# Side-chain replacements in a minibinder against a DUF6932 family protein

The target is a DUF6932 family protein from Planococcaceae.

Target sequence: MTTGSQLQFDHRGNLTPGIIRNISLQNFKIFFVEAFPDSETRERNYEGFSRFIAEIKRVNIFEAVTKFWIDGSFVTNKEDPKDVDLVFYLDATHPATRAVLQNKRIFREFGIPLHCDPYFTVDPKTIPFEGNDVEEDRAHFDLYEKYWRGQFCFDRNEDPKGIIEMTIDQF

Starting minibinder: MISLEEWEERFRKVKNAHFKISEEFLKKGPTPELIDKFTTTMAFLFFIKRDVRQFYKKLEEAKK

Predicted starting complex, target first:
Amino acid sequence: MTTGSQLQFDHRGNLTPGIIRNISLQNFKIFFVEAFPDSETRERNYEGFSRFIAEIKRVNIFEAVTKFWIDGSFVTNKEDPKDVDLVFYLDATHPATRAVLQNKRIFREFGIPLHCDPYFTVDPKTIPFEGNDVEEDRAHFDLYEKYWRGQFCFDRNEDPKGIIEMTIDQF
Amino acid sequence: MISLEEWEERFRKVKNAHFKISEEFLKKGPTPELIDKFTTTMAFLFFIKRDVRQFYKKLEEAKK
Repeated sequence: MTTGSQLQFDHRGNLTPGIIRNISLQNFKIFFVEAFPDSETRERNYEGFSRFIAEIKRVNIFEAVTKFWIDGSFVTNKEDPKDVDLVFYLDATHPATRAVLQNKRIFREFGIPLHCDPYFTVDPKTIPFEGNDVEEDRAHFDLYEKYWRGQFCFDRNEDPKGIIEMTIDQF
Repeated sequence: MISLEEWEERFRKVKNAHFKISEEFLKKGPTPELIDKFTTTMAFLFFIKRDVRQFYKKLEEAKK
């Protein structure tokens, strides 16, 4: 992968619309942290984000996370974003997924001092193709992923913007 | 082990919660918090259905 110069902000300060995949952690840090040397928040936010990911790994739920999305002003050209907005996608078949969804409040509360705003949902691609109603279940979770895309991929003026997709094993 | 009646009661409770969230969704439109609640209750309905299927699979295996 190339440097952070591959990523660009448009005239509104947004990334190219869509879900930007295959960005290395090094390029992510270069483009969103190091490129803002005068920012009062970006280094703090990145450190908090890194600690949040470390906690996901420590409590042994990282194998359930198939991907996550990074949204909000942190992935725009805003000088001092307040936090890092996240959606974690969980493997429907992994034993930890139910426990994570039952305990989302604990993860959200842990995120507050780390400047993270995490949401958790089920990855529709992990719903097995067995059972009489599995196609209906998959369709429901596909629709929910589209709702998250609608929330994340448009700014407050409803102009399209890009977001970042990463995986836990990049960390 | 949870009985079938207990699973049916759990399913009913989650389904009722999901229905209430759906009504709020229709009134207010989607927000991150409503999307989160909506997807979470649907995930639990999925888990309950899976638990019931696994229970019946174990009963069939125990018969030899």

All structures and binding outcomes described here are computational predictions, not measurements.

## The aromatic residues of the binder's second helix

With H18Q/P30V/F44L/R50H, the binder is predicted to hold the target more loosely, and the starting design remains the running best. Originally, the binder's Phe44 rests against target Arg98, Leu101 and Gln102, and its Arg50 hydrogen-bonds to the backbone of target Ala92. Binder His18 and Pro30 only graze the target. Shorter side chains at 44 and 50 may fall short of their partners, but the variant has no reliable bound structure, and no single replacement can be blamed.

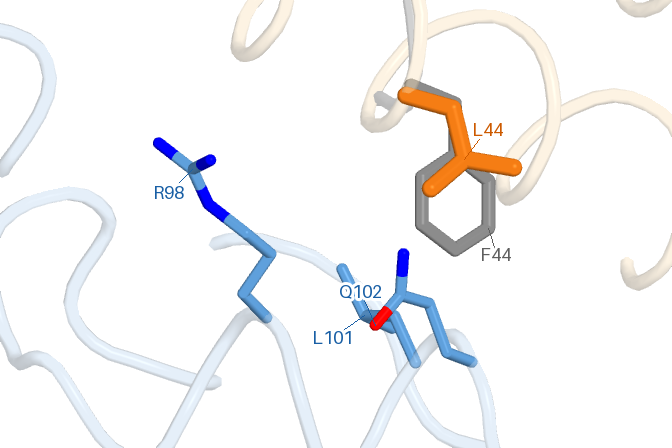
F44L beside target Arg98, Leu101 and Gln102, with the old side chain in gray, the new one in orange and target residues in blue. Here and below, any dashes link polar atoms that lie close in one sampled model; some don't hold up in repeat predictions, and the text doesn't count them.

Once I21A/I35V/F38I/F46W is introduced, the predicted interaction strengthens, and this variant becomes the running best. The binder's Trp46 keeps the contacts of phenylalanine with target Ala92, Ile127, Asp137 and Phe141, and its larger ring also reaches Pro128. Binder Val35 still lies against target Tyr147, Trp148 and Gln151, and binder Ile38 against target Tyr144. Position 21 has no lasting contact either way, and binder Pro32 leaves target Trp148. Fuller packing at 46 is a plausible source of the gain, though this variant does not isolate it.

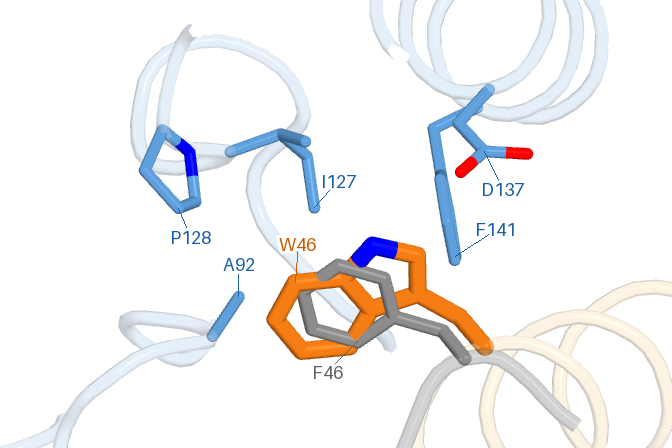
F46W among target Ala92, Ile127, Pro128, Asp137 and Phe141.

Per the model, F44W probably leaves affinity about where it is, so Phe44 stays. The larger ring keeps target Gln102 and trades Leu101 for Arg98. Elsewhere, binder Thr39 gains hydrogen bonds to target Tyr144 and Trp148, and binder Ala43 meets target Val122, while binder His18 and Ile38 lose Tyr144. These gains and losses may simply cancel.

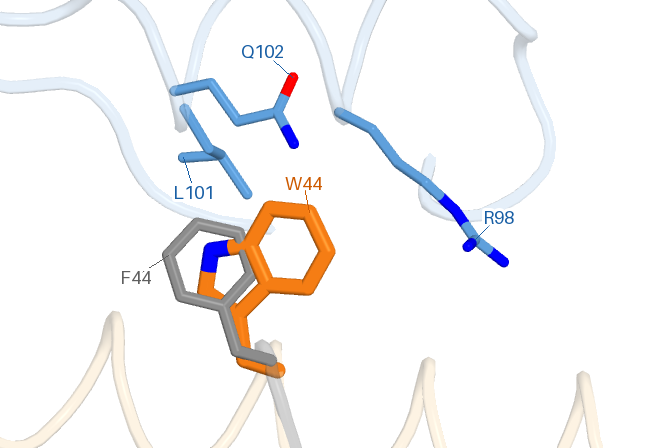
F44W beside target Arg98, Leu101 and Gln102.

## Around the target's Arg98 and His140

It seems that D36N/A43Y/F47M/R50K, placed in the running best, is highly unfavorable to predicted binding. The binder's Tyr43 leaves target Phe141 to pack against Ala92, Thr97, Leu101 and Val122, and it hydrogen-bonds to the Ala92 backbone. However, neutral Asn36 on the binder loses the salt bridge to target Lys104, binder Met47 keeps target Arg98 but not Leu101, and binder Lys50 finds no stable partner. Binder His18 and Thr40 also lose contacts. New packing at one position apparently cannot offset losses spread across the interface.

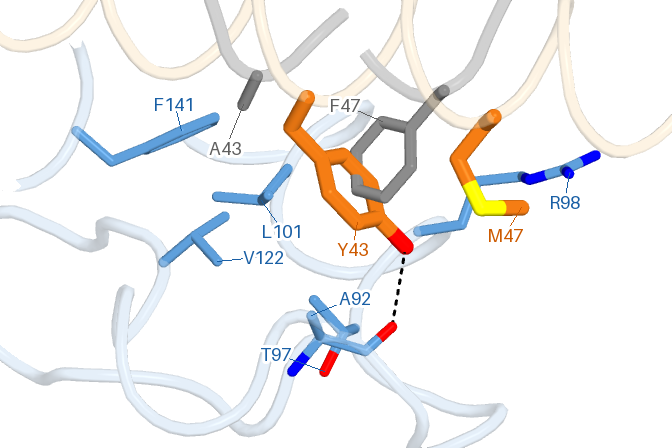
A43Y/F47M with target Ala92, Thr97, Arg98, Leu101, Val122 and Phe141.

Computed binding after R50P is much weaker, and the complex cannot be modelled with confidence. Proline cannot supply the side-chain hydrogen bond from binder Arg50 to the backbone of target Ala92, and it tends to disrupt a helix. Either effect could be responsible. Removing a positive charge near target Arg98 is evidently not enough to compensate.

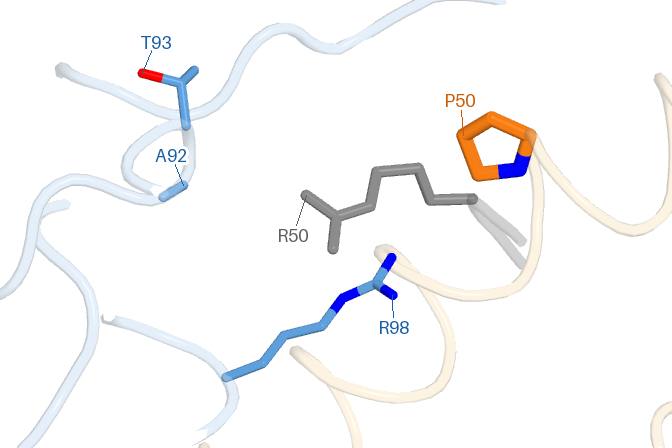
R50P near target Ala92, Thr93 and Arg98.

Introducing M42Q is expected to leave binding essentially intact, and the running best is unchanged. Like methionine, the binder's Gln42 lies against target His140, Phe141 and Tyr144, and its amide adds a hydrogen bond to His140. A polar group must shed water to form such a bond, which may explain why there is no net benefit.

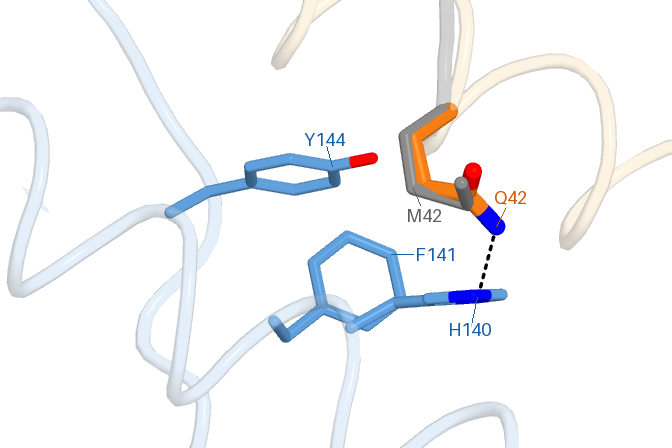
M42Q against target His140, Phe141 and Tyr144.

With F47T, the binder is predicted to hold the target far more loosely, with no dependable docked position. The binder's Phe47 offers a broad, flat surface to target Leu101 and the long side chain of Arg98. Threonine is small, polar and less suited to a helix, and it probably leaves this patch uncovered. As the only replacement here, it shows how much the prediction depends on this position.

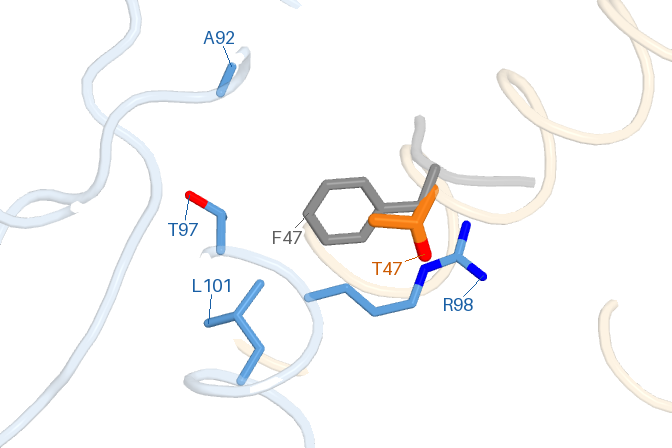
F47T near target Ala92, Thr97, Arg98 and Leu101.

Once D51S is introduced, the predicted interaction weakens sharply, and the binder's placement becomes uncertain. Its Asp51 forms a salt bridge with target Arg98, which short, neutral serine cannot reproduce. The negative charge may also offset the repulsion between binder Arg50 and that same target arginine.

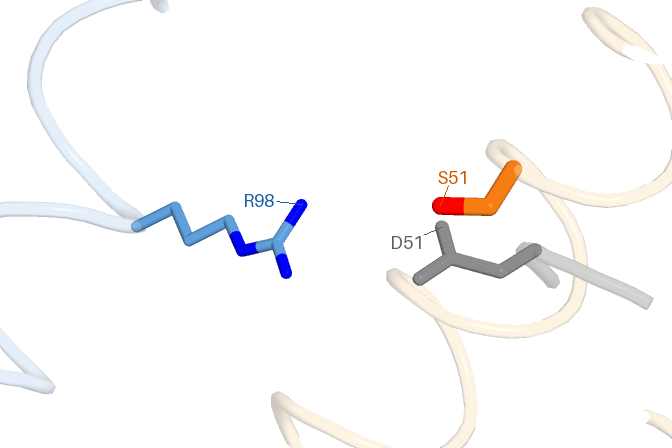
D51S facing target Arg98.

Per the model, E33A/I38L/F47Q/K49F probably lowers affinity a great deal, and no trustworthy complex emerges. The variant removes the binder's Phe47 ring from target Arg98 and Leu101, along with the charge that pairs binder Lys49 with target Asp133 and Asp137. The other replacements look milder, since binder Glu33 only brushes target Tyr119 and position 38 stays hydrophobic. Given F47T, losing the ring might suffice, so the separate cost of K49F is unknown.

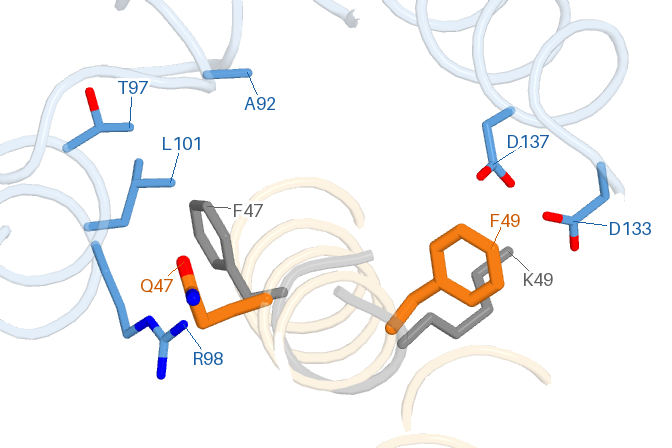
F47Q/K49F laid onto the earlier design's pose, with target Ala92, Thr97, Arg98, Leu101, Asp133 and Asp137.

## The start and middle of the second helix

In the running best, A43P appears strongly unfavorable to modelled binding. The binder's Ala43 touches target Phe141, and proline adds Val122 and Tyr144. Binder Thr39 gains contacts with target Thr121, Tyr147 and Trp148, while binder His18 and Ile38 lose Tyr144. The contacts alone do not explain so large a drop. Proline lacks the backbone hydrogen that ties helical turns together, so strain in the helix is a likely cause.

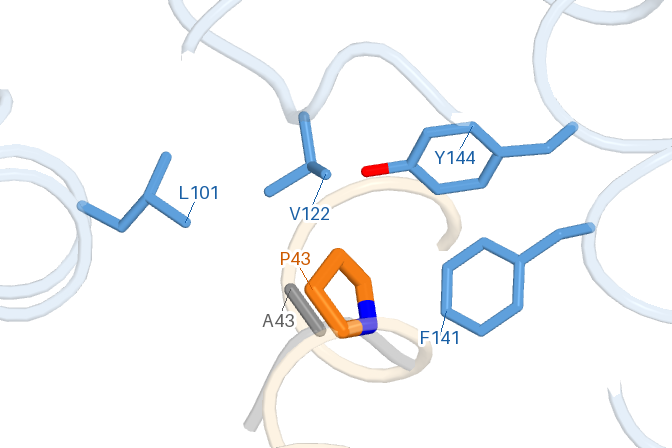
A43P with target Leu101, Val122, Phe141 and Tyr144.

Predicted binding after E33D is about the same, and the replacement is not kept. The binder's Asp33 hydrogen-bonds to target Tyr119, which glutamate only skims in the running best. At this end of the interface, water may compete well enough to make the bond worth little.

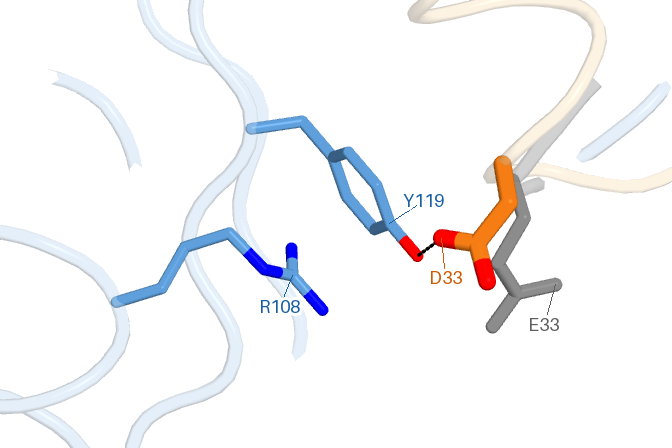
E33D near target Arg108 and Tyr119.

Introducing V35Y/F44G/F47D/D51A is expected to reduce binding severely, and it leaves no convincing bound arrangement. The binder gives up both rings over target Leu101 as well as its salt bridge to target Arg98. Its Tyr35 may also crowd target Tyr147, Trp148 and Gln151, where valine fits. The result agrees with the single replacements at 47 and 51, but says little about 35 or 44 individually.

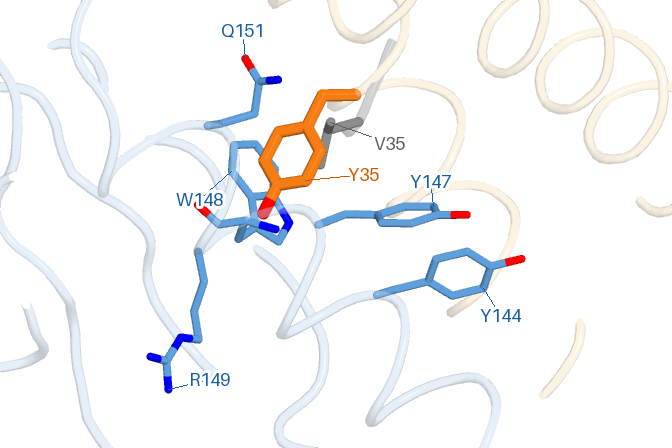
V35Y laid onto the earlier design's pose, with target Tyr144, Tyr147, Trp148, Arg149 and Gln151.

With M42G, the binder is predicted to hold the target more tightly, and this variant becomes the running best. The binder's Met42 packs against target His140, Phe141 and Tyr144, whereas glycine makes only glancing contact with the latter two. One helical turn away, binder Trp46 gains a hydrogen bond to target Asp137, while binder His18 loses its hydrogen bond to target Tyr144. Glycine usually destabilizes helices, but here the freed space may let the tryptophan settle more favorably. That would fit the neutral result for glutamine, which is about as long as methionine.

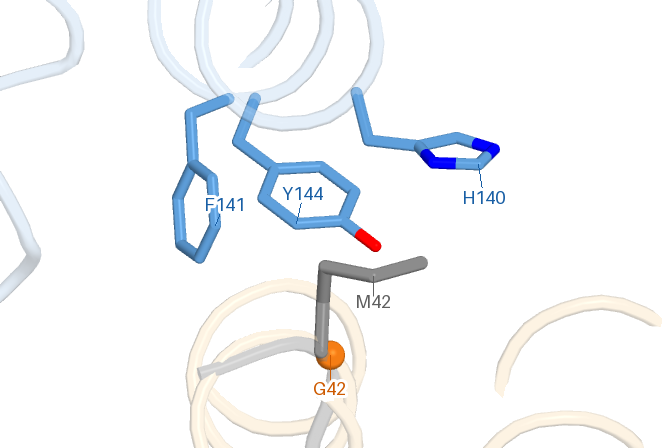
M42G beside target His140, Phe141 and Tyr144.

## The surface from the target's Ile127 to Trp148

Once D36V/T39Y/G42M/W46V is introduced, the computed interaction weakens greatly, with no well-defined complex. Valine at binder position 46 can neither span the surface from target Ala92 to Phe141 nor hydrogen-bond to Asp137. Valine at 36 cannot form a salt bridge with target Lys104. The variant also undoes the favorable M42G and puts a bulky ring where binder Thr39 meets target Tyr144. Any of these could contribute.

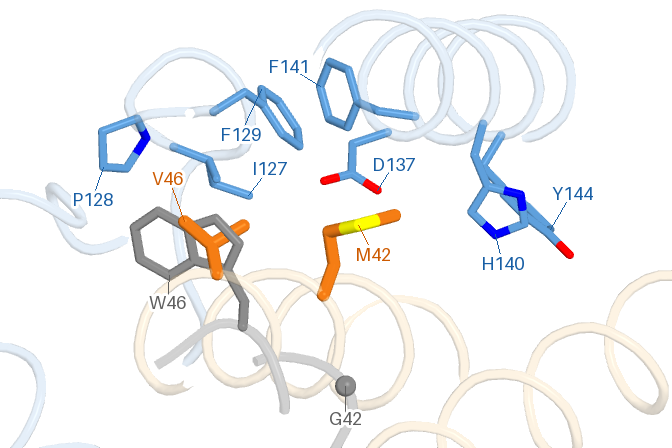
W46V/G42M with target Ile127, Pro128, Phe129, Asp137, His140, Phe141 and Tyr144.

Per the model, V35I/T40S/G42E/W46Y probably lowers affinity. The binder's Tyr46 retains target Ile127, Asp137 and Phe141, but loses Ala92, Pro128 and the hydrogen bond to Asp137. Binder Glu42 hydrogen-bonds to target His140 and Tyr144, yet brings a negative charge close to Asp137. Binder Ser40 keeps the hydrogen bond to target Lys104 without threonine's packing, and binder Ile35 adds target Gln151. Charge repulsion and reduced packing may together outweigh the new contacts.

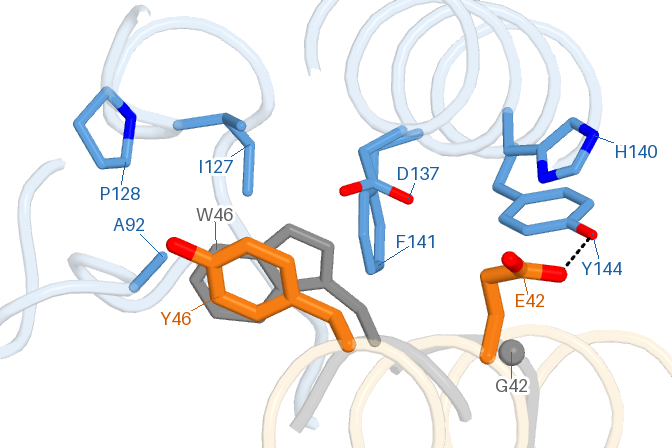
W46Y/G42E with target Ala92, Ile127, Pro128, Asp137, His140, Phe141 and Tyr144.

H18L/I38D/W46F/R50E looks very unfavorable to predicted binding, and its position on the target is unresolved. Binder His18 and Ile38, both against target Tyr144, are replaced, the latter by a charge poorly suited to aromatic packing. Binder Glu50 might attract target Arg98, but it cannot donate arginine's hydrogen bond to the target's Ala92 backbone. Phenylalanine at 46 is compatible with the starting interface, so that reversal seems unlikely to be the whole explanation.

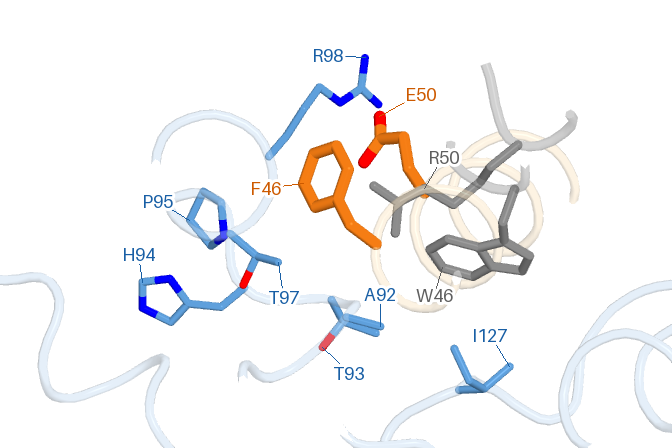
W46F/R50E laid onto the earlier design's pose, with target residues including Ala92, Thr93, Arg98 and Ile127.

Modelled binding after P32L/D36A/I38F/T39E is far weaker, again without a reliable structure. Alanine at binder position 36 removes the salt bridge to target Lys104 and offers less surface to Tyr119 and Trp148. Binder Glu39 places a charge where threonine rests against target Tyr144. The replacements at 32 and 38 reshape side chains facing target Tyr119, Tyr144, Tyr147 and Gln151. Their separate effects cannot be untangled.

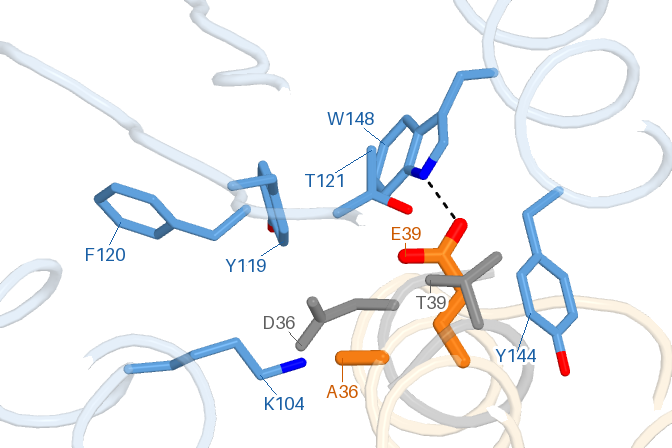
T39E/D36A with target Lys104, Tyr119, Phe120, Thr121, Tyr144 and Trp148.

Introducing W46M is predicted to lower binding, so tryptophan stays. The binder's Met46 still touches target Ile127, Asp137 and Phe141, but misses Ala92 and Pro128 and cannot hydrogen-bond to Asp137. Binder His18 and Ile38 also lose some packing, while binder Lys49 gains some against target Asp133. This single replacement suggests that hydrophobicity alone is not enough, and that the breadth of the indole ring and its hydrogen-bond donor help.

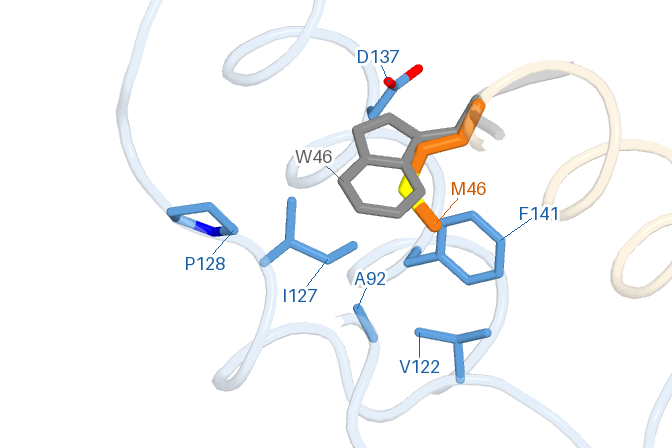
W46M among target Ala92, Val122, Ile127, Pro128, Asp137 and Phe141.

## The complex as a whole

The best design overall carries I21A/I35V/F38I/M42G/F46W. It is predicted to bind far better than the starting design, with a confidently modelled interface.

Final minibinder: MISLEEWEERFRKVKNAHFKASEEFLKKGPTPELVDKITTTGAFLWFIKRDVRQFYKKLEEAKK

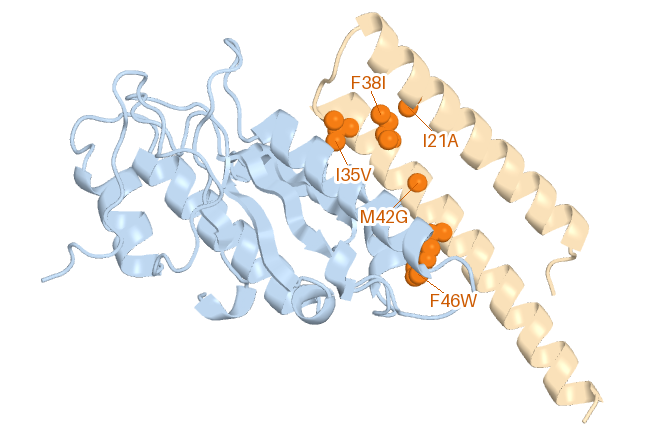
The whole final complex, with the target in pale blue, the binder in pale orange and side chains that differ from the start as orange spheres.

The predictions favor an unbroken second helix with large aromatic side chains at binder positions 46 and 47. Tryptophan at 46 covers target Ala92, Ile127, Pro128 and Phe141 and hydrogen-bonds to Asp137, while phenylalanine at 47 covers target Arg98 and Leu101. Binder position 44 accepts phenylalanine or tryptophan. Glycine is preferred at 42, and alanine serves at 43. Binder Val35, Ile38 and Thr39 suit the target's aromatic stretch of Tyr144, Tyr147 and Trp148, though none is tested alone.

Around this packing, the predictions favor complementary polar groups, most clearly binder Asp51 opposite target Arg98. Binder Asp36 opposite target Lys104, binder Lys49 opposite target Asp133 and Asp137, and binder Arg50 at the target's Ala92 backbone also look worth keeping, on less direct evidence. The changes to avoid are proline at 43 or 50, smaller side chains at 46 or 47, loss of the charge at 51, and possibly an acid near target Asp137. An extra hydrogen bond at binder position 33 or 42 brings no predicted gain by itself.